# Nanobody substitutions at an ArsR interface

Target, the regulatory protein ArsR from Fluviicola (possibly a single domain of it): MGAKKKHIFKHETNRNAELGLIVSASARIEILEYLDNHQIMNIPMLEQFIPLHKKTLNHHVSLIERCGLIKGYYLGNTYFWSKNEDMLEEWDKIRWSFTT

Starting nanobody (VHH): QVQLQESGGGLVQAGGSLRLSCTTSGFDPNNYLMSWFRQAPGEEREFVGAIIWSIGVTDYADSVKGRFTISRDNAKNTFYLQMNSLKTEDTAVYYCAAVRLSRLSRPIPGNMEYWGQGTQVTVSS

Predicted complex (target, then binder):
């Protein structure tokens, strides 16, 4: 979805389309389900669970972060992500894609 | 009802050791960052250290690294602050605190959801 087209449609419709794109890749669904089950993640944790290179995992996590579903913070020298509690409704909208 | 309860404070000589406990109830600690803060007379509360309960990852303020250790006991819903090589500047009221991982951006007092009542630690020279 391009930035110019955001103003043609209702905000909610654009948001739903963005969420649809996020769950259109198996890797992102697995990352989201992991976080839903474990409450916190970083790249090393995902590498132990999902058989993808860290560069690929970072790419997918960055897309999820840009849509607002997760937020990150440092604890010490390590960067972690957790669910963005402001986006619980959006999490509910995508949970259908999870296998558990 | 959420409760955090500190214990183990007291008077100790410089160079000594003390272990604080924080017993939790009313929430699942696996979804939380658990933290210790302290407040010396006339000062603002400052971060001491934290643990991500579910995975055991810890972080510490530079002033206490190497001297203080945080651990937890899942069976007792309790986490600890082991304080070694205590200095007079460690004198403060120590507080345990908690915040949901989904709300945490930085471990500062303003981001904490729950606080204990505090326990006094006094380090004499």
């Amino acid at each position: 979805m391009g930035a110019k087209k955001k103003h043609i449609f209702k905000h909610e419709t654009n948001r739903n389309a963005e969420l649809g794109l996020i769950v259109s890749a198996s890797a992102r669904i697995e990352i989201l389900e992991y976080l839903d089950n474990h409450q916190i993640m970083n790249i090393p944790m995902l590498e132990q669970f999902i058989p993808l290179h860290k560069k690929t995992l970072n790419h997918h996590v960055s897309l999820i972060e840009r849509c607002g579903l997760i937020k990150g913070y440092y604890l010490g020298n390590t960067y972690f992500w957790s669910k963005n509690e402001d986006m619980l409704e959006e999490w509910d909208k995508i949970r259908w894609s999870f296998t558990t | 009802q959420v409760q955090l309860q500190e214990s183990g404070g007291g008077l100790v000589q410089a160079g000594g050791s003390l272990r604080l406990s924080c017993t939790t109830s009313g929430f699942d600690p696996n979804n939380y960052l658990m933290s210790w803060f302290r407040q010396a007379p006339g000062e603002e509360r400052e971060f001491v250290g934290a643990i991500i309960w579910s995975i055991g990852v810890t972080d510490y303020a530079d002033s206490v690294k190497g001297r203080f250790t945080i651990s937890r006991d899942n069976a007792k819903n309790t986490f600890y602050l082991q304080m070694n090589s205590l200095k007079t500047e460690d004198t403060a009221v120590y507080y345990c605190a908690a915040v949901r991982l989904s709300r945490l951006s930085r471990p500062i007092p303003g981001n904490m959801e729950y606080w204990g009542q505090g326990t006094q630690v006094t380090v004499s020279s």

Numbering is sequential along each chain and follows no antibody scheme. All structures and binding effects here are inferred by computation rather than observed.

The site has a largely hydrophobic patch, formed by target Ile40, Leu75 and Phe80, which the binder covers with Leu33 in CDR1, Ile52, Ile55 and Val57 in CDR2, and Leu101 in CDR3. Binder Asp59 hydrogen-bonds to the backbone of target Gly76. The acidic target residue Glu85 meets Arg100, Ser102 and Arg103 of CDR3. Binder Asn31 rests against target Gln39, and binder Leu104 against target Tyr73.

All substitutions are in the binder. Each design is built on the current lead, initially the starting sequence, and compared with it.

## Around target Gln39, Ile40 and Glu85

Design 1 changes Asn31 to His, which is predicted to render the binder neither more nor less potent at binding the target. The histidine lies against target Gln39 as the asparagine does. A backbone hydrogen bond from binder Arg103 to target Lys71 disappears at no evident cost. The substitution is not kept.

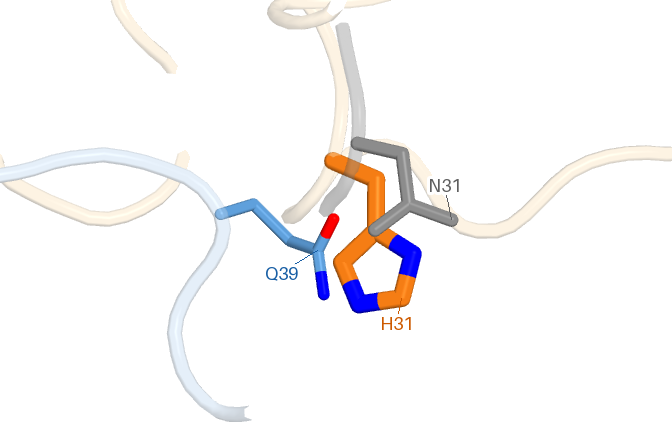
Asn31 to His beside target Gln39, with the old side chain in gray, the new one in orange and the target in blue. Throughout, dashed lines are the polar contacts of just the one model drawn; only those that persist from model to model count as bonds in the text.

Design 2 combines Ile55 to Leu with Ser102 to Glu, and its predicted affinity comes out behind the current lead's. In the lead, Ile55 contacts target Ile40 and Phe80, while Ser102 hydrogen-bonds to target Glu85. The variant cannot be placed reliably on the target. Repulsion between the new glutamate and Glu85 is plausible, but either substitution could be responsible.

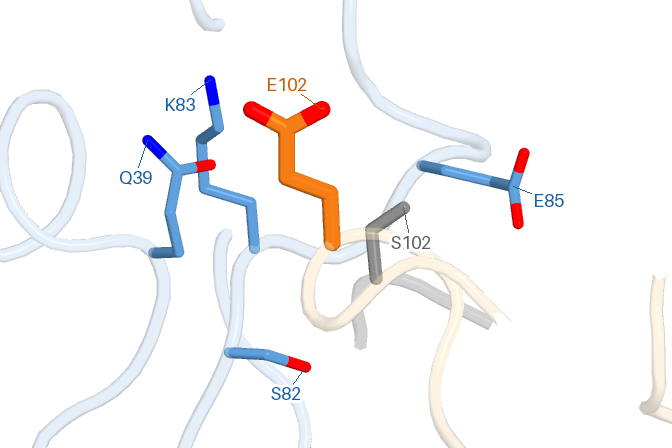
Ser102 to Glu, with target Gln39, Ser82, Lys83 and Glu85.

If Asn31 is changed to Arg, as in design 3, binding is expected to be comparable. The arginine forms a hydrogen bond with target Gln39. Elsewhere, binder Ser102 loses its close fit against target Glu85, and binder Arg103 its bond to target Lys71. The new polar contact brings no net benefit, and the lead stands.

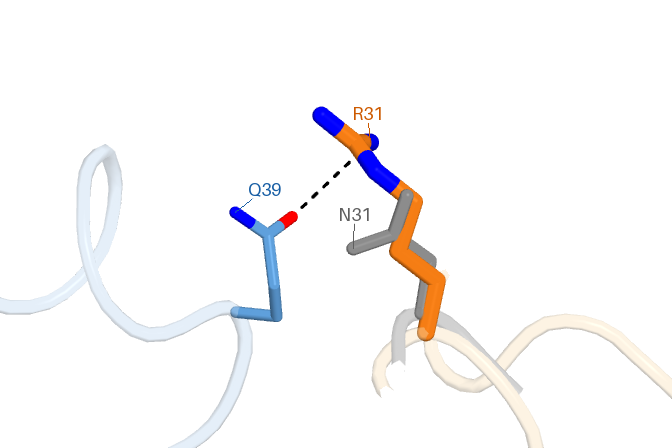
Asn31 to Arg beside target Gln39.

Design 4 pairs Ile55 to Leu with Ser105 to Arg, which renders the modelled binder less potent. Leu55 keeps target Phe80 but trades Ile40 for Met45, showing how moving a side-chain branch can redirect packing. Binder Ser105 only grazes target Tyr73, whereas Arg105 puts a positive charge near target Lys71. Either the shifted packing or charge repulsion could explain the decline. The binder's Arg103 backbone bond also goes, although earlier designs tolerate that.

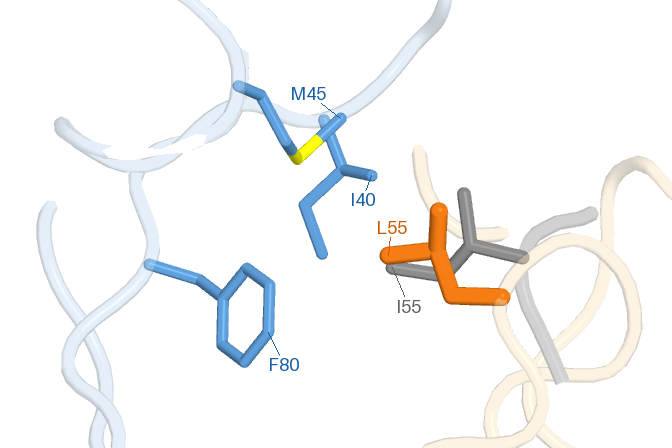
Ile55 to Leu among target Ile40, Met45 and Phe80.

Design 5 carries Ile52 to Trp, Leu101 to His and Ser105 to Thr, and its computed affinity comes out far behind. In the lead, Ile52 touches target Ile40, Leu75 and Phe80, Leu101 also meets Ile40, and Ser105 is peripheral. No dependable bound arrangement emerges for the variant. A bulky indole or a polar imidazole may suit this patch poorly, but the effects cannot be separated.

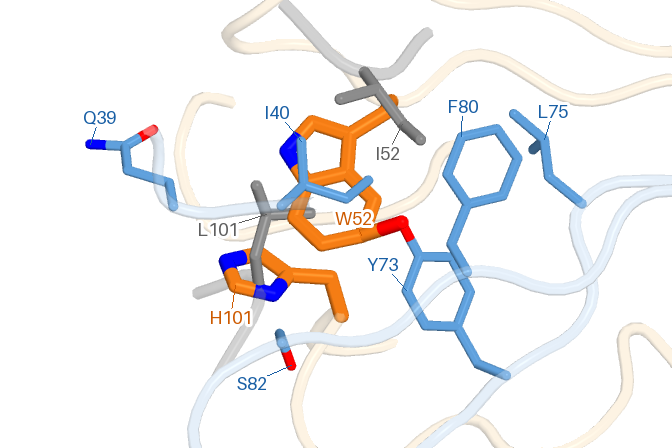
Ile52 to Trp and Leu101 to His, with target residues including Ile40, Leu75, Phe80 and Ser82.

If Ser105 is changed to Ile alone, in design 6, predicted binding is comparable. Both side chains only brush target Tyr73, so the added hydrophobic surface appears to find little to cover. The bond from binder Arg103 to target Lys71 is again absent. The lead keeps its serine.

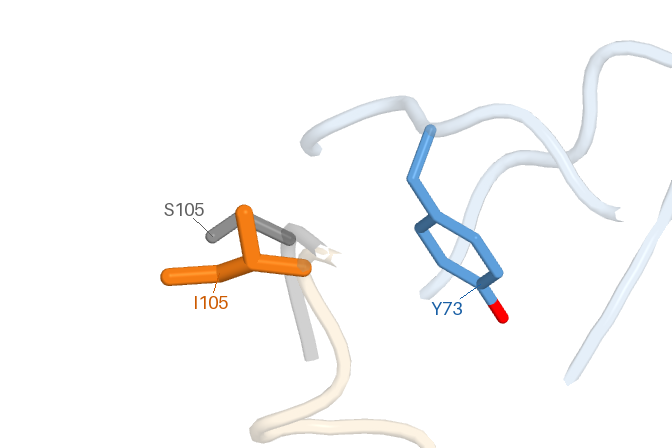
Ser105 to Ile near target Tyr73.

Design 7, Asn31 to Leu, leaves the binder's predicted potency about where it is and is not carried forward. Leucine sits against target Gln39 as asparagine does, and the same Arg103 bond drops out of the binder's contacts. With histidine, arginine and leucine all tolerated, position 31 seems to have little chemical preference.

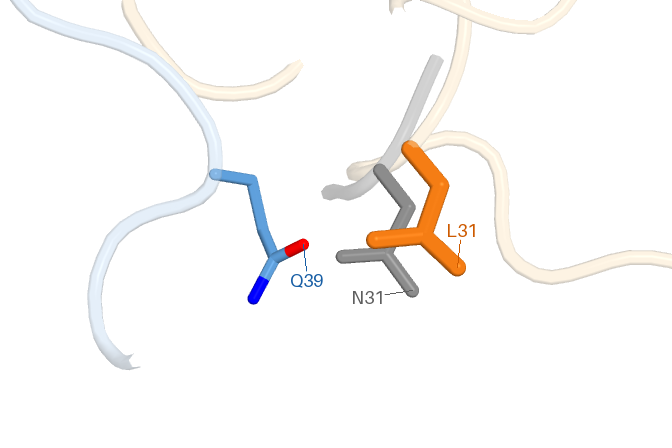
Asn31 to Leu beside target Gln39.

Design 8 joins Asn30 to Tyr with Ser102 to Tyr, and its modelled affinity falls behind the current lead's. Position 30 loses its faint contact with target Gln39. Tyr102 gives up the serine's hydrogen bond to target Glu85 and merely skims the surface. Binder Arg100 loses its salt bridge to Glu85, while binder Leu101 and Arg103 lose backbone bonds to target Ser82 and Lys71. This suggests that the large ring unsettles CDR3, though it is not tested alone.

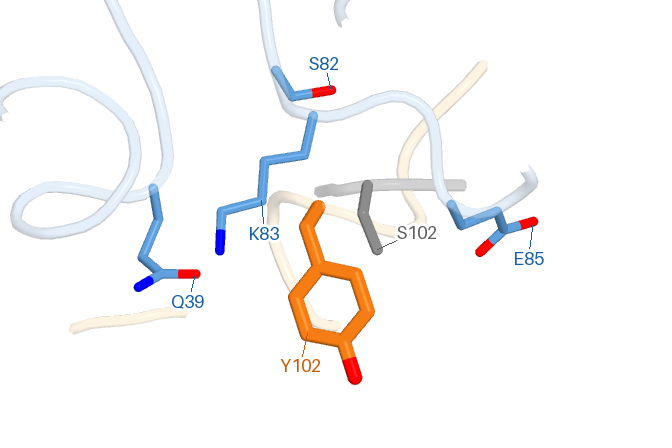
Ser102 to Tyr, with target Gln39, Ser82, Lys83 and Glu85.

If Ser102 is changed to Gly, in design 9, binding is expected to be similar. The hydroxyl's bond to target Glu85 vanishes, leaving only light contacts, and binder Arg103 loses its packing against Glu85 and its bond to target Lys71. The serine's hydrogen bond therefore looks dispensable, and small size may matter more. The lead is unchanged.

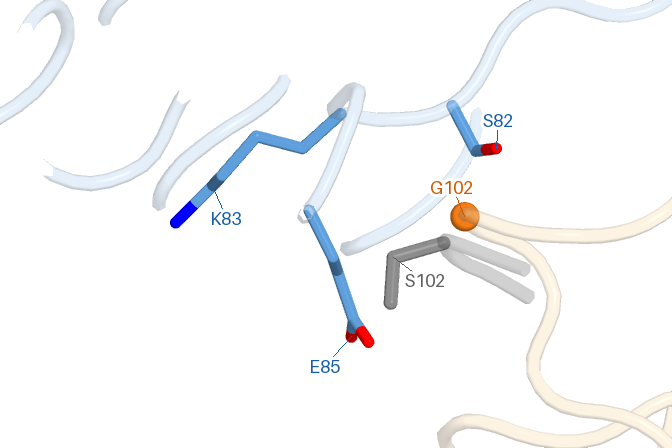
Ser102 to Gly, with target Ser82, Lys83 and Glu85.

## The target surface at Leu75, Phe80 and Ile40

Design 10 makes Leu33 to Phe and Ile55 to Val, which together are predicted to render the binder less potent. In the lead, Leu33 leans on target Leu75, and Ile55 on target Ile40 and Phe80. The variant's placement is too uncertain to read contacts from. Crowding by phenylalanine and the shorter reach of valine are both possible causes.

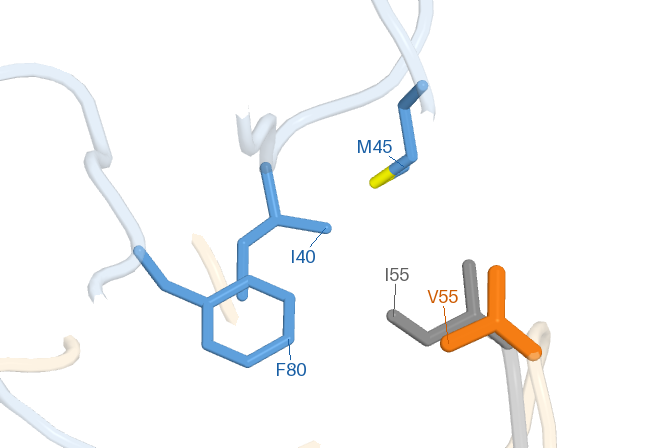
Ile55 to Val among target Ile40, Met45 and Phe80.

Design 11 changes Val57 to Tyr, and its predicted affinity comes out far ahead. Valine reaches only target Phe80. Tyrosine retains that contact, extends across target Leu75 and Thr78, and hydrogen-bonds to Thr78 and the Leu75 backbone. The gain belongs to this substitution, probably because the ring covers nonpolar surface while the hydroxyl finds polar partners at its border. This design becomes the current lead.

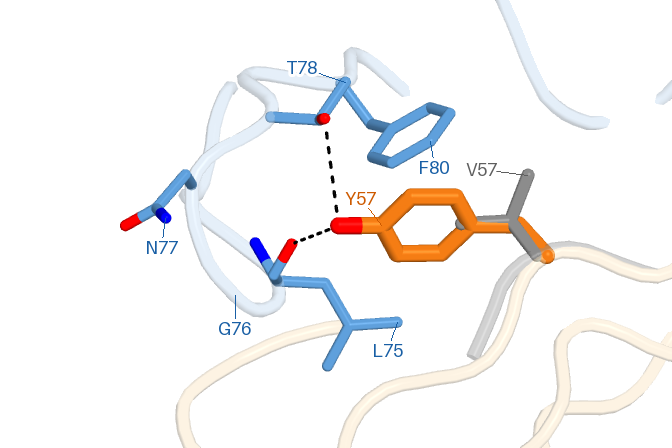
Val57 to Tyr, with target Leu75, Gly76, Asn77, Thr78 and Phe80.

If Asn31 to Gly, Leu101 to Val and Arg106 to Gln are made together, in design 12, computed binding is poorer. Position 31 only grazes target Gln39 before and after, and position 106 has no lasting target contact. Val101 preserves the leucine's packing against target Gln39 and Ile40 and its backbone bond to target Ser82. The contacts do not explain the decline.

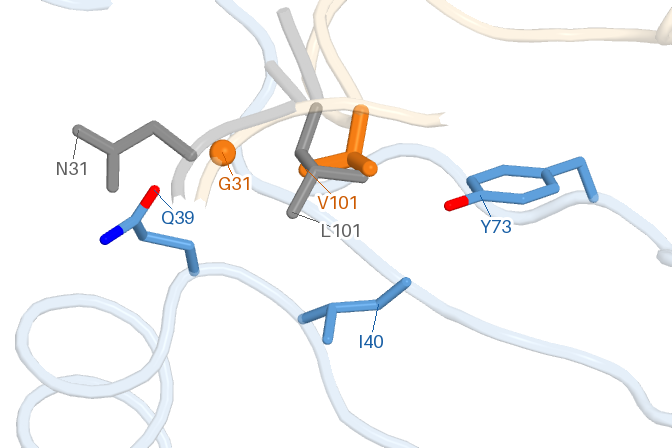
Leu101 to Val and Asn31 to Gly, with target Gln39, Ile40 and Tyr73.

Design 13 combines Ile52 to Val with Arg100 to Lys, rendering the modelled binder more potent. Val52 keeps target Ile40 but no longer reaches Leu75 or Phe80. Lys100, like the arginine in the current lead, has only marginal contact with target Glu85. Binder Asn31 settles against target Gln39, and binder Leu101 loses its bond to target Ser82. Tyr57 may make a smaller residue affordable by covering Leu75 and Phe80 itself, but the source of the gain is unclear. Both substitutions pass into the new lead.

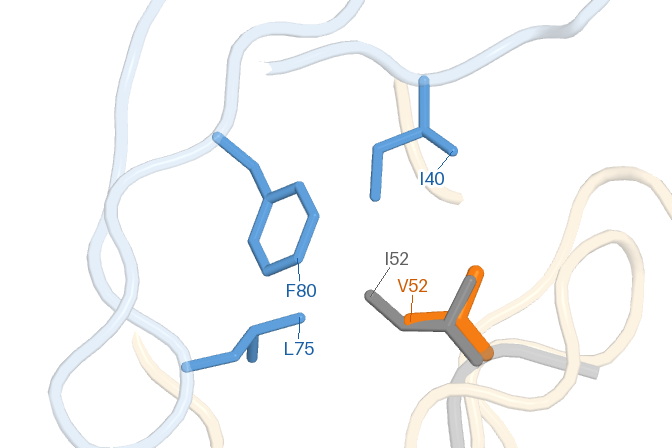
Ile52 to Val, with target Ile40, Leu75 and Phe80.

## Target Gln39 and the surface facing CDR3

Design 14 changes Asn31 to Gln, and its computed affinity comes out even with the current lead's. The longer amide makes looser contact with target Gln39 without apparent penalty, consistent with a permissive position. The lead stays as it is.

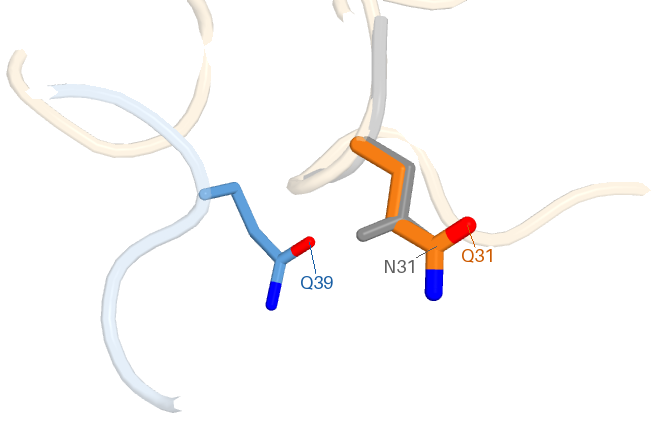
Asn31 to Gln beside target Gln39.

If Ser54 to Gly and Leu101 to Val are made, in design 15, binding is expected to be far poorer. In the lead, Ser54 lightly touches target His38 and Ile40, while Leu101 fits against target Gln39 and Ile40 and bonds through its backbone to target Lys71. The variant yields no trustworthy complex. Val101 also appears in design 12, which hints that leucine's length matters, although glycine could instead be loosening CDR2.

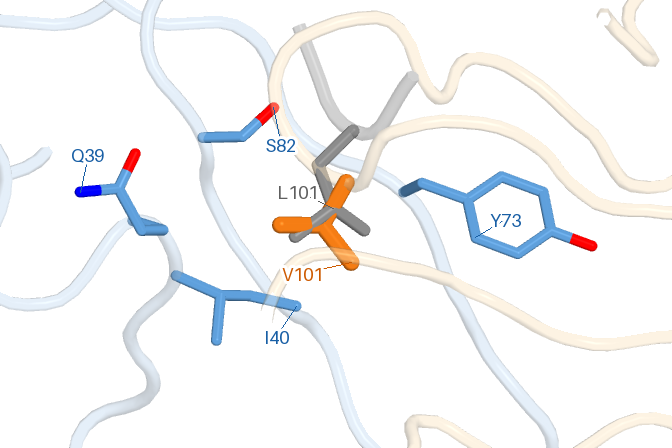
Leu101 to Val, with target Gln39, Ile40, Tyr73 and Ser82.

Design 16 pairs Ser102 to His with Pro107 to Ile and is predicted to render the binder far less potent. The lead's Ser102 holds target Glu85 through side-chain and backbone hydrogen bonds. Histidine lies against target Lys83 and Glu85 without those bonds. Ile107 meets target Leu75 more closely than proline does, and binder Ser54 and Leu101 gain bonds to target His38 and Ser82, while binder Asp59 loses packing against target Gly76. Bulk at 102 is again a plausible cause, though replacing a rigid proline could also reshape the loop.

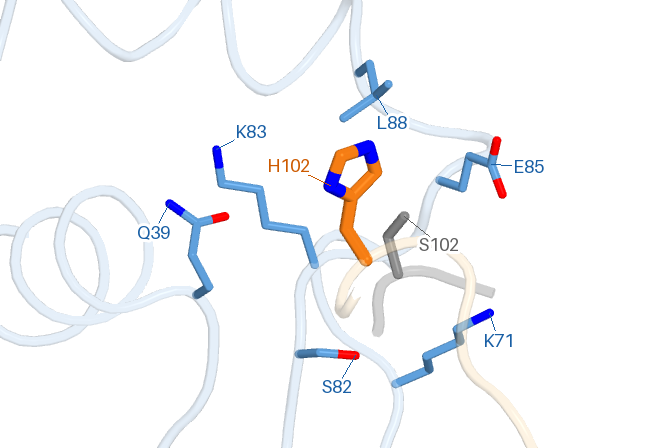
Ser102 to His, with target residues including Lys71, Ser82, Lys83 and Glu85.

Design 17 carries Asn31 to Gln, Ser105 to Thr and Ile108 to Thr, and its predicted affinity comes out ahead. Position 31 stays against target Gln39. Thr105 grazes target Tyr73, where serine also grazes Lys71, and position 108 has no persistent target contact in either form. These contacts offer no clear explanation. Since Gln31 alone is neutral, the gain presumably involves one or both threonines, or the combination. All three enter the new lead.

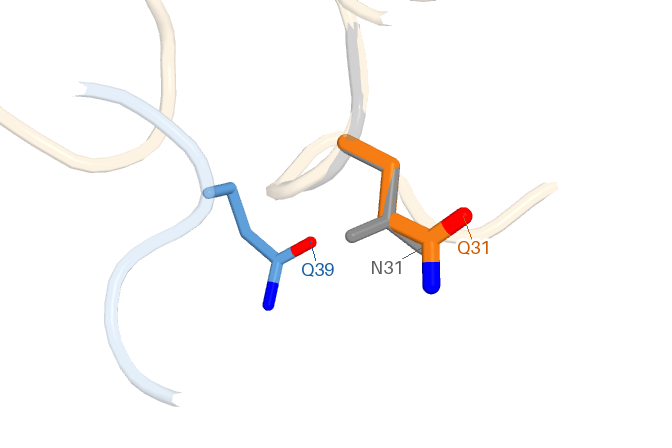
Asn31 to Gln, shown with target Gln39.

If Leu101 to Met, Ser102 to Gln and Thr105 to Phe are made, in design 18, modelled binding is far poorer. These replace the leucine against target Gln39 and Ile40, the serine bonded to target Glu85, and the threonine near target Tyr73. The variant has no reliable placement, so its contacts are unknown. The result fits a preference for a small residue at 102 without isolating it.

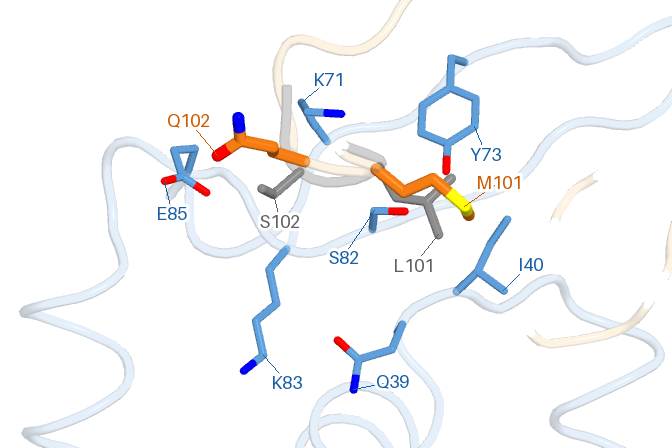
Ser102 to Gln and Leu101 to Met, overlaid on the current lead's bound position, with target residues including Gln39, Ile40, Lys71 and Glu85.

## The whole interface

Design 17 is the best overall and is predicted to bind far better than the starting nanobody. It carries Asn31 to Gln, Ile52 to Val, Val57 to Tyr, Arg100 to Lys, Ser105 to Thr and Ile108 to Thr.

Final sequence: QVQLQESGGGLVQAGGSLRLSCTTSGFDPNQYLMSWFRQAPGEEREFVGAIVWSIGYTDYADSVKGRFTISRDNAKNTFYLQMNSLKTEDTAVYYCAAVKLSRLTRPTPGNMEYWGQGTQVTVSS

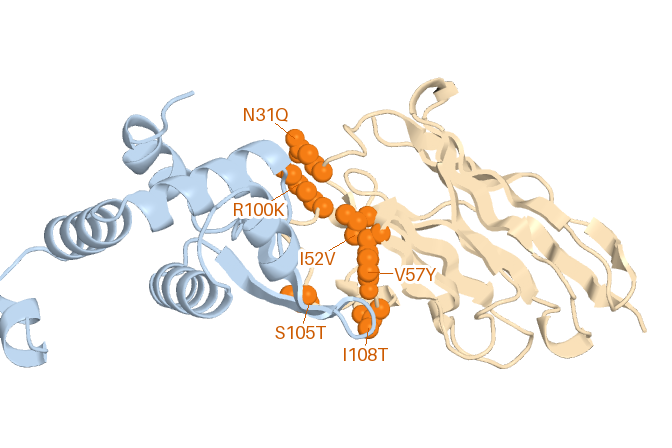
The final complex, with the target in pale blue, the binder in pale orange and side chains that differ from the start as orange spheres.

The final interface is modelled with confidence. The predictions most clearly favor tyrosine at binder position 57, where it combines packing on target Leu75, Thr78 and Phe80 with hydrogen bonding. Around it, they favor aliphatic side chains: binder Leu33 on target Leu75, and binder Val52, Ile55 and Leu101 on target Ile40. Binder Asp59 and Leu104 add contacts with target Gly76 and Tyr73, though neither is varied.

At target Glu85, the favored arrangement is a small residue at binder position 102, with Lys100 and Arg103 supplying salt bridges. Binder position 31 accepts varied chemistry, and 105 accommodates serine, threonine or isoleucine.

The predictions lean against larger side chains at 102, added bulk at 33 or 52, replacement of Ile55 or Leu101, and like charges near target Glu85 or Lys71. Each of these cautions rests on designs with several substitutions, so they are less certain than the preference for Tyr57.